The site on this target sets a mixed chemical problem. Its centre is greasy, a sheet surface with phenylalanine, valine and glycines, and beside it run helices whose small alanines leave little to grip. Around that lie charges of both signs: an arginine, histidines, an aspartate and several glutamates. A binder has to fill the greasy part snugly without burying a charge that finds no partner, and must also satisfy the polar rim.

The target is an ABM domain-containing protein from Novosphingobium, and the binder is an antibody Fv made of a VH and a VL chain. Both the structures and the shifts in binding described here come from a computer model's predictions; nothing was measured at the bench.

Target sequence: MAIGGLVRLVPKPGAEAELLERVRDIVEDVRGEPGNVVAYVLRDDANPDDVLMFELFADDAAIAAHRAAPHSHEKGPKIAALLAKPMESQFVETRESLG

Starting design, VH and VL: VH: EVKLVESGGGLVAPGGSLKLSCAASGFTFSKHIFSWVRQTPEKRLEWVAYINNDGSQKYYPDTVKGRFTISRDNAKNTLYLQMSSLKSEDTAIYYCIREENGDQYWGQGTTLTVSS VL: DVLMTQTPLSLPVSLGDQASISCRSSQTEGQINFWASVEWYLQKPGQSPKLLIYRHTSRASGVPDRFSGSGSGTDFTLKISRVEAEDLGVYYCFQNSGSHSTFGGGTKLEIK

Numbering simply counts along each chain, so it will not match standard antibody schemes. In the starting design, VL W35 covers much of the target's greasy centre, VL R55 pairs with target D60 and E93, and VH Y59 rests on target A68. This design is the first running best, and each variant is built on whichever design holds that place at the time.

VL G30 sits in CDR-L1, where it only grazes target P77 and A80. Is complex formation with the target favoured or disfavoured by VL G30→R?

Prediction: Disfavoured. The variant ranks worse, and the running best stays as it was. The model finds no settled position for R30, so there are no new contacts to read. A likely reason is size and charge: a long cationic side chain has little to pair with beside a proline and an alanine.

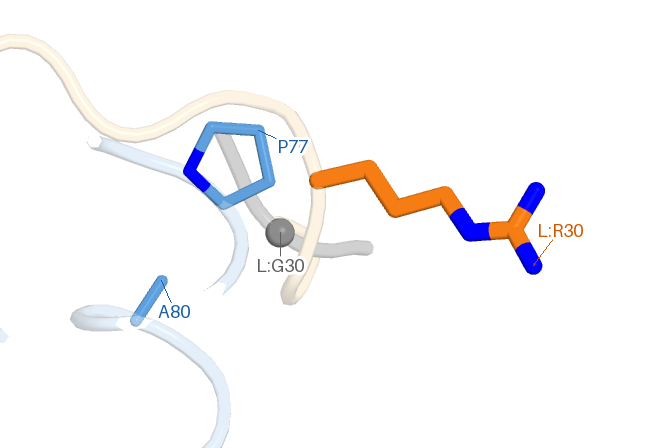
VL G30→R beside target P77 and A80, with the old side chain in gray, the new one in orange and the target's residues in blue. The close-ups each come from a single predicted structure, whose polar contacts are dashed; the text follows the consensus of the predictions, so the two can differ.

VH Q57, in CDR-H2, lightly touches target A65, A68 and A69. What consequence does VH Q57→W have for binding to the target?

Prediction: None to speak of; binding is about the same, and the replacement is not carried forward. W57 now leans on target A69 and P70, while VH I33 gains A64 and A65 and VH E99 forms a salt bridge with R67. Against that, VL R55 loses its salt bridge with D60 and its packing on I3, and VL W35 loses E55. The gains and losses probably offset each other.

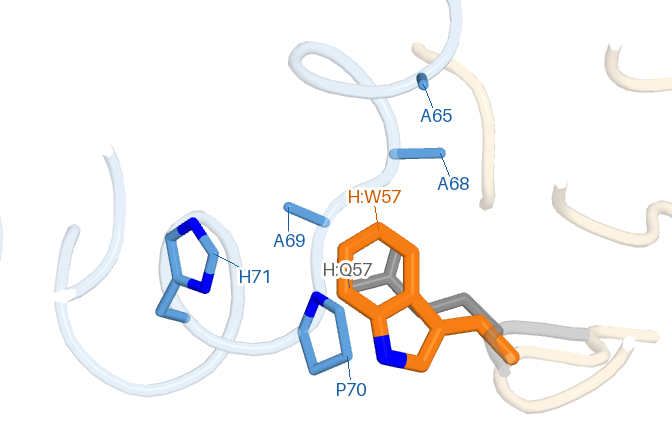
VH Q57→W near target A65, A68, A69, P70 and H71, with the old binder laid onto the new pose.

VL F34, in CDR-L1, packs on target M87. Classify the VL F34→H variant as affinity-enhancing, affinity-reducing or neutral toward the target.

Prediction: Affinity-reducing. It ranks worse, so F34 stays. H34 has no reliable placement in the model. The plausible reason is polarity: histidine is smaller and more polar than phenylalanine, and a poorer partner for a methionine.

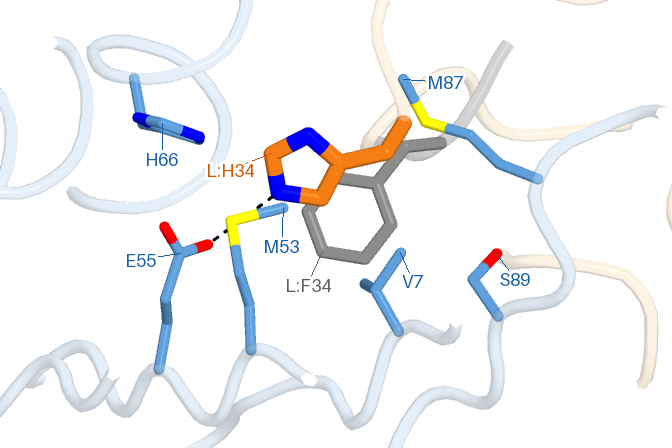
VL F34→H, with target V7, M53, E55, H66, M87 and S89 around it.

The next variant carries three replacements in CDR-L1 of VL: I32→Y, N33→L and W35→E. I32 packs on target M87, and N33 has no steady contact. W35 packs on G5, E55, F57, H66 and F91, hydrogen-bonds to E55 and H66, and makes a backbone hydrogen bond to R67. Is it true, as my colleague thinks, that this variant binds the target more poorly than the running best?

Prediction: No, it is expected to bind far more strongly, and it becomes the new running best. The whole pose shifts. Y32 packs on G76 and P77, and L33 on I26. E35 keeps the backbone hydrogen bond to R67, while its side chain bonds to S89 and to that residue's backbone. VL F34 leaves M87 for G4 and G5. Perhaps the phenylalanine now serves the greasy centre while the glutamate meets a polar neighbour, but the three replacements came together and none can claim the gain alone.

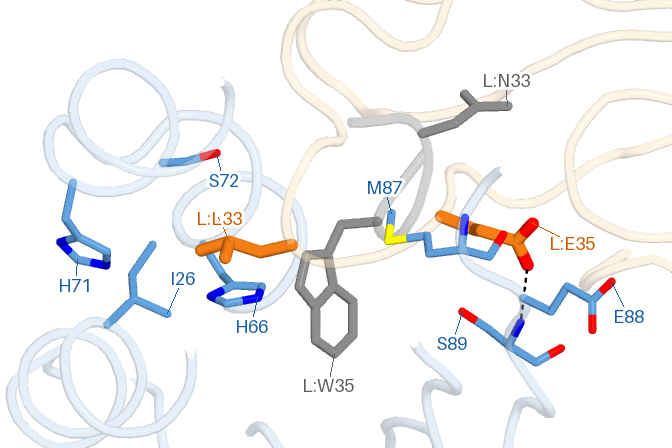
VL W35→E and N33→L, with target I26, H66, H71, S72, M87, E88 and S89.

VL Y32 now packs on target G76 and P77. Should I expect VL Y32→I, which restores the starting residue at this one position, to leave binding intact, or change it?

Prediction: Change it, for the worse. The running best keeps Y32. I32 does little more than brush M87, and the G76 and P77 contacts are gone. Tyrosine's larger aromatic ring probably covers this glycine-proline surface better. This also suggests that Y32 contributes within the trio that brought it in.

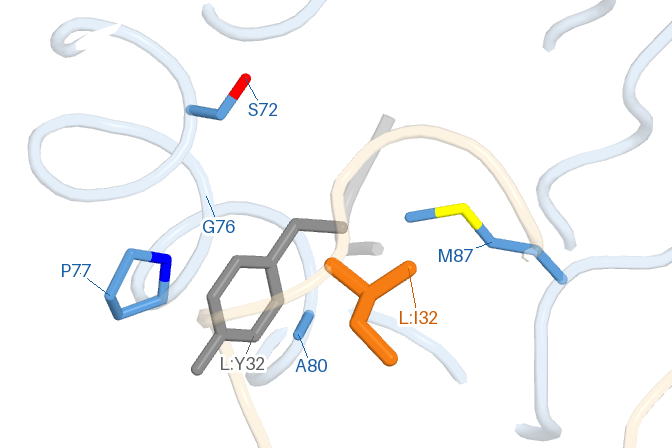
VL Y32→I, with target S72, G76, P77, A80 and M87.

Three VL replacements come next: L33→R and A36→Y in CDR-L1, and S97→E in CDR-L3. L33 packs on target I26, A36 just meets R67 and F91, and S97 makes a backbone hydrogen bond to R67. What is the expected affinity change for this variant?

Prediction: None to speak of, and the running best is unchanged. R33 packs on S72, and its side chain hydrogen-bonds to the backbones of H66 and R67. Y36 packs on R67. E97, though, has only a slight contact with R67, and VL F34 loses I63 and H66. New polar contacts may be paying for lost greasy ones, but the separate effects cannot be told apart.

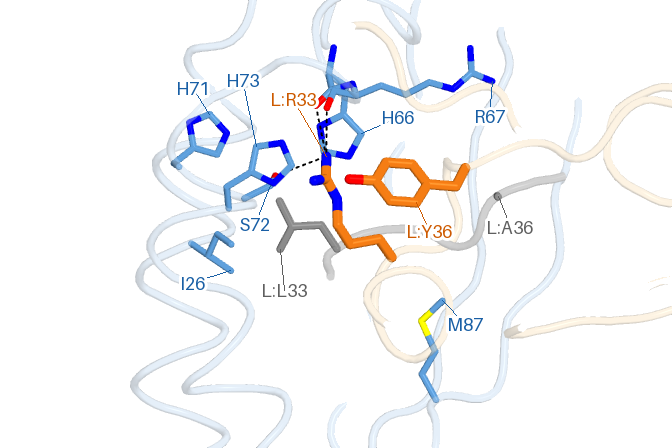
VL L33→R and A36→Y, with target I26, H66, R67, H71, S72, H73 and M87.

VL E35 makes a backbone hydrogen bond to target R67, bonds through its side chain to S89, and packs on M87, E88 and S89. Is complex formation favoured or disfavoured by VL E35→W, the starting residue at this position?

Prediction: Disfavoured; the variant ranks worse and E35 remains. The pose shifts again. W35 spreads over G4, G5, E55, F57, I63, H66 and F91, with hydrogen bonds to E55 and H66, and keeps the backbone bond to R67. The cost shows elsewhere: VL F34 loses G4, Y32 loses G76 and L33 loses I26. The bulky indole probably crowds its neighbours out of better positions, so more contacts at one residue need not mean a better interface.

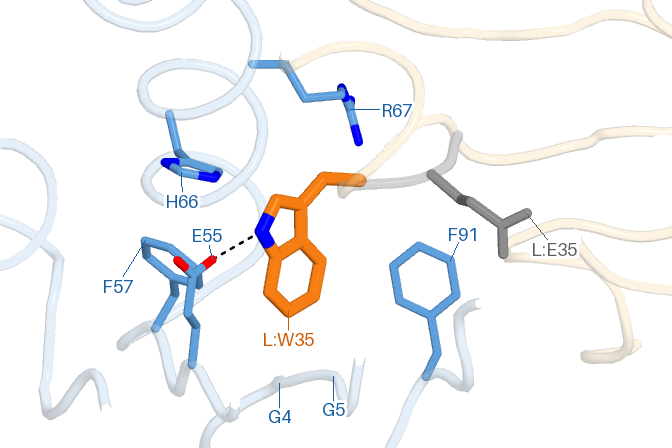
VL E35→W over target G4, G5, E55, F57, H66, R67 and F91.

VH Y59, in CDR-H2, packs on target A68. What consequence does VH Y59→R have for the binding of the binder to the target?

Prediction: Binding becomes weaker, and Y59 stays in the running best. R59 still packs on A68 and even adds a side-chain hydrogen bond to its backbone. VL F34 and S97, however, lose their backbone hydrogen bonds to R67. One likely factor is charge, since a second arginine is being brought toward the stretch of helix that already carries R67.

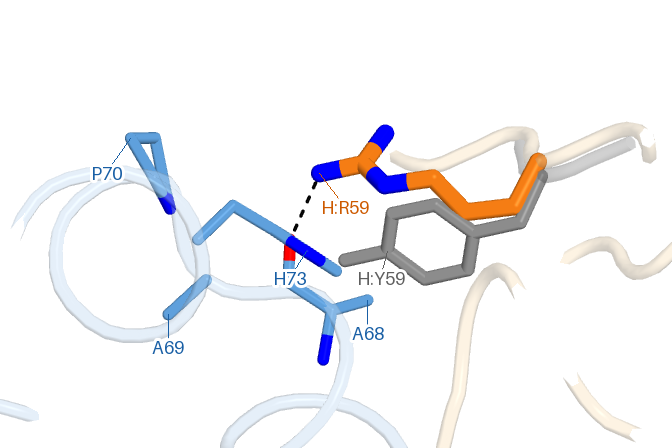
VH Y59→R near target A68, A69, P70 and H73, with the old binder laid onto the new pose.

In the running best, VL F34 packs on target G4, G5, V7, I63, H66, R67 and F91, and makes a backbone hydrogen bond to R67. Classify VL F34→Y, which adds a single hydroxyl, as affinity-enhancing, affinity-reducing or neutral.

Prediction: Affinity-reducing, and by a large margin; F34 is kept. The pose moves, and Y34 ends up on M53 and M87. VL L33 lets go of I26, and S97 loses its backbone bond to R67. The hydroxyl is probably unwelcome in so greasy a spot, which would also fit the poor showing of histidine here in the earlier pose.

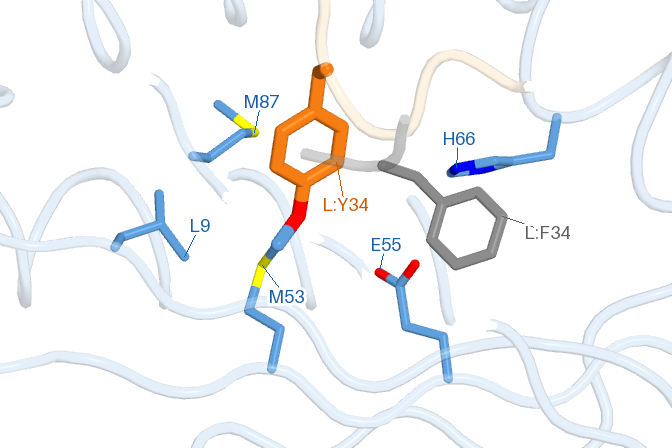
VL F34→Y, with target L9, M53, E55, H66 and M87 and the old binder laid onto the new pose.

VL S99, in CDR-L3, has a faint contact with target A68. A colleague believes that the VL S99→R variant binds the target more poorly than the running best. Is that right?

Prediction: Yes, your colleague is right, and the predicted loss is large. S99 stays. R99 cannot be placed with any certainty. Target R67 lies close by, so like charges repelling each other is a reasonable guess.

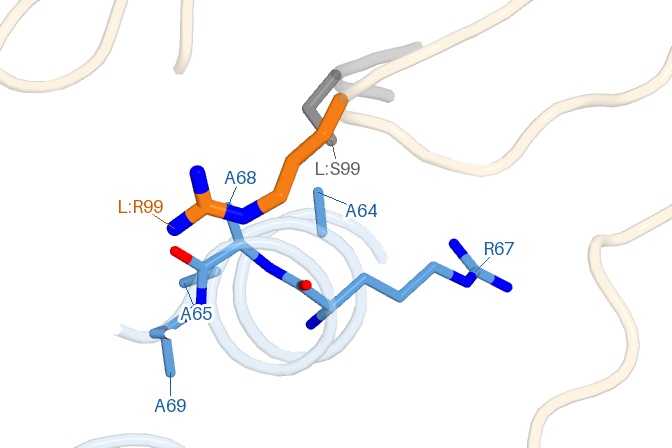
VL S99→R near target A64, A65, R67, A68 and A69, with the variant laid onto the earlier design's pose.

The same VL S99, still lightly touching target A68, can also take the opposite charge. Should I expect VL S99→E to leave binding intact, or change it?

Prediction: Change it, for the better. This variant becomes the running best, and E99 is carried forward. E99 packs on A68 and hydrogen-bonds to H73. An acidic side chain probably suits a neighbourhood that holds both a histidine and an arginine.

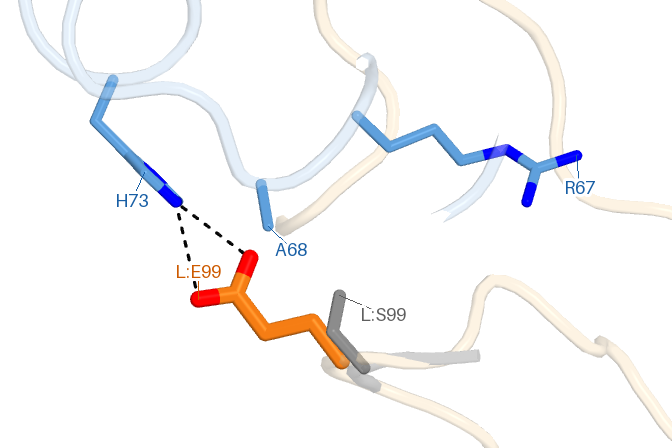
VL S99→E, with target R67, A68 and H73.

Three replacements now span both chains: VH I33→Q in CDR-H1, VH N53→D in CDR-H2 and VL R55→K in CDR-L2. VH I33 skims target D60 and A61, and VH N53 skims A61. VL R55 packs on I3 and F91 and forms salt bridges with D60 and E93. What is the expected affinity change?

Prediction: A large decrease, so none of the three is kept. The model has no dependable position for any of the new side chains. The contacts therefore don't explain the loss, and it cannot be pinned on one replacement.

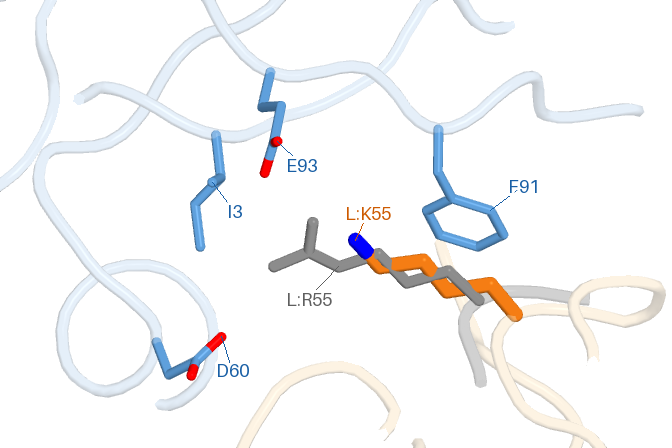
VL R55→K, with target I3, D60, F91 and E93.

VL E35 in the running best makes a backbone hydrogen bond to target R67, and its side chain packs on S89 and bonds to it. Is complex formation favoured or disfavoured by VL E35→L?

Prediction: Favoured. The variant ranks better and becomes the running best, with L35 carried forward. L35 keeps the backbone bond to R67 and packs on G5, V7, E55, F57 and F91. VL S37 gains a hydrogen bond to R67 and packing on F91, and VH Y50 reaches A64, although VL F34 gives up G4 and G5. Leucine is greasy enough for this centre and less bulky than tryptophan, which may be why it does better than either earlier residue.

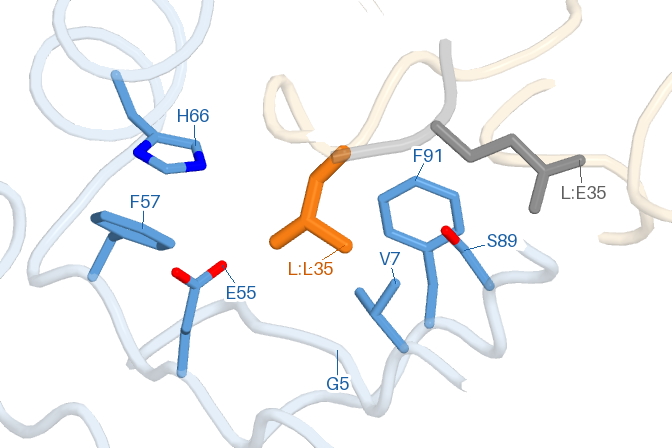
VL E35→L, with target G5, V7, E55, F57, H66, S89 and F91.

VL S101, in CDR-L3, has no steady contact with the target. What consequence does VL S101→Q have for binding?

Prediction: Binding becomes weaker, and S101 stays. Q101 finds no steady contact either. VH Y59 gains A64 and VL E99 bonds to H73, while VL N96 loses its packing on R67. These changes do not account for the result.

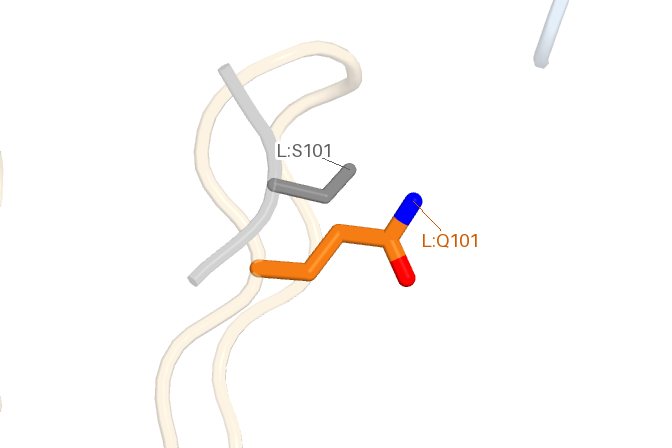
VL S101→Q, with no target residue close enough to be drawn.

VL R55 now packs on target I3 and F91 and keeps a salt bridge with E93. Classify VL R55→N as affinity-enhancing, affinity-reducing or neutral.

Prediction: Neutral; it ranks about level, and R55 remains in the running best. N55 holds on to F91 but loses I3 and the salt bridge, while VL L35 adds G4. The salt bridge may be worth little here, as charges at a watery rim often are.

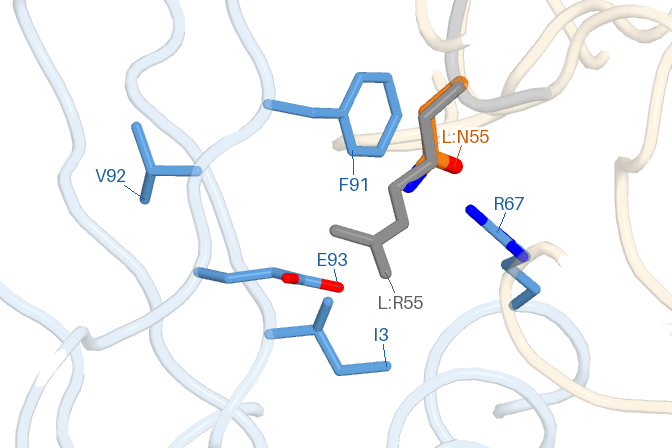
VL R55→N, with target I3, R67, F91, V92 and E93.

VL L35 packs on target G5, V7, E55, F57 and F91, with its backbone bonded to R67. My colleague thinks that VL L35→I, a change of shape alone, binds more poorly than the running best. Is that true?

Prediction: Yes, it is expected to bind more weakly, so L35 stays. I35 packs on F57, H66 and F91 and keeps the backbone bond, but G5, V7 and E55 drop out. Isoleucine is just as greasy, so the difference is probably one of shape: its branch sits closer to the backbone.

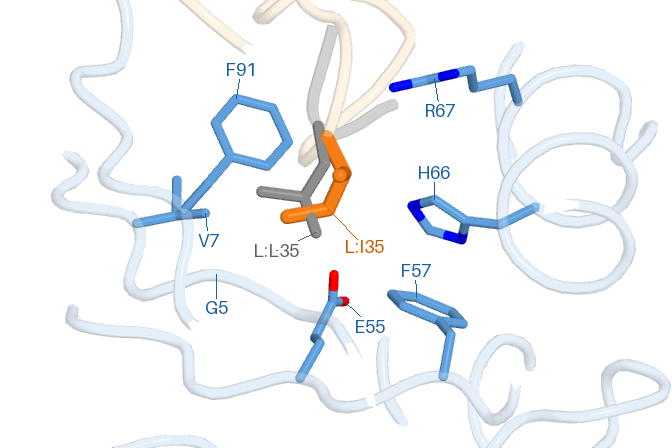
VL L35→I, with target G5, V7, E55, F57, H66, R67 and F91.

VL G98, in CDR-L3, barely reaches target R67 and A68. Should I expect VL G98→W to leave binding to the target intact, or change it?

Prediction: Change it, much for the worse; G98 is kept. W98 packs on R67 and hydrogen-bonds to its backbone. Yet VH I33 and N101 lose their contacts with D60, and VL S37 loses its bond to R67. The large ring probably pushes the surrounding contacts apart.

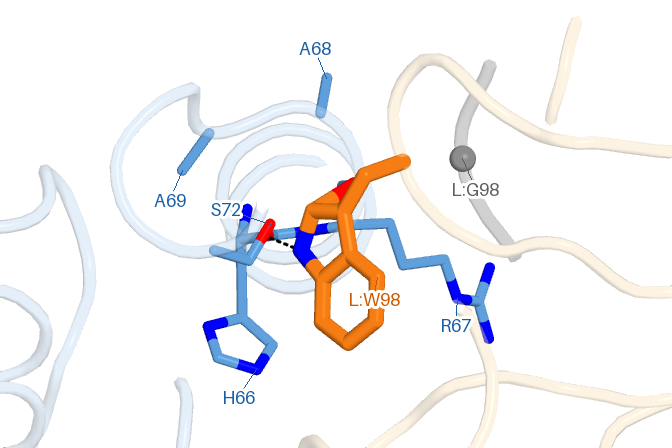
VL G98→W, with target H66, R67, A68, A69 and S72.

The overall best is therefore the starting design with four VL replacements, I32→Y, N33→L, W35→L and S99→E. It is predicted to bind far better than the start.

Final design, VH and VL: VH: EVKLVESGGGLVAPGGSLKLSCAASGFTFSKHIFSWVRQTPEKRLEWVAYINNDGSQKYYPDTVKGRFTISRDNAKNTLYLQMSSLKSEDTAIYYCIREENGDQYWGQGTTLTVSS VL: DVLMTQTPLSLPVSLGDQASISCRSSQTEGQYLFLASVEWYLQKPGQSPKLLIYRHTSRASGVPDRFSGSGSGTDFTLKISRVEAEDLGVYYCFQNSGEHSTFGGGTKLEIK

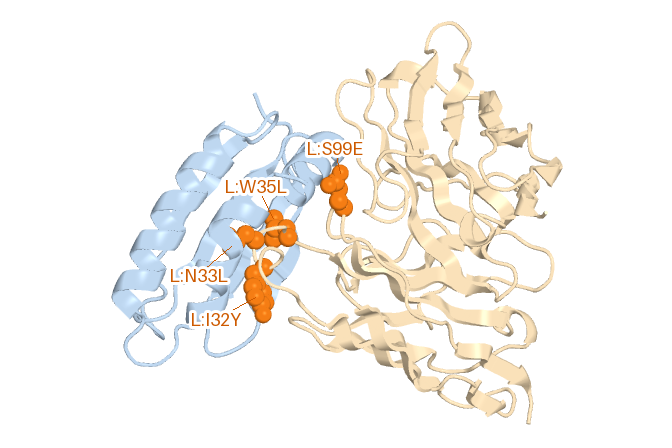
The whole final complex, with the target in pale blue, the binder in pale orange and the side chains that differ from the start as orange spheres.

What does this target want from a binder? Above all, the predictions favor a well-fitted greasy core from CDR-L1. At VL 35, leucine outranks glutamate, tryptophan and isoleucine, so both greasiness and shape seem to matter against target G5, V7, F57 and F91. VL 34 should stay phenylalanine, since both more polar rings rank worse. VL 32 favors tyrosine over isoleucine. Leucine at VL 33 is less certain: it arrived with other replacements, and arginine there, also in company, made no difference.

Around that core, VL 99 favors an acidic side chain near target R67, A68 and H73, and arginine is strongly disfavored. The glutamate's bond to H73 comes and goes between models, so the charge is a safer lesson than the exact contact. VH 59 favors tyrosine over arginine against the alanine helix, and VH N101 supplies hydrogen bonds to D60, though no replacement tests it.

Some positions look forgiving. VH 57 accepts tryptophan in the starting pose, and VL 55 accepts asparagine without its salt bridge. Lysine there appeared only in a failed trio, so its own effect is unknown.

The things to avoid are bulk at VL G30 and G98, extra positive charge near R67, and polar groups at VL 34. VL S101 is best left alone, even though the contacts do not say why. New contacts are also no guarantee: tryptophan at VL 35 or 98 gains plenty and still ranks lower, apparently because the neighbours pay for it.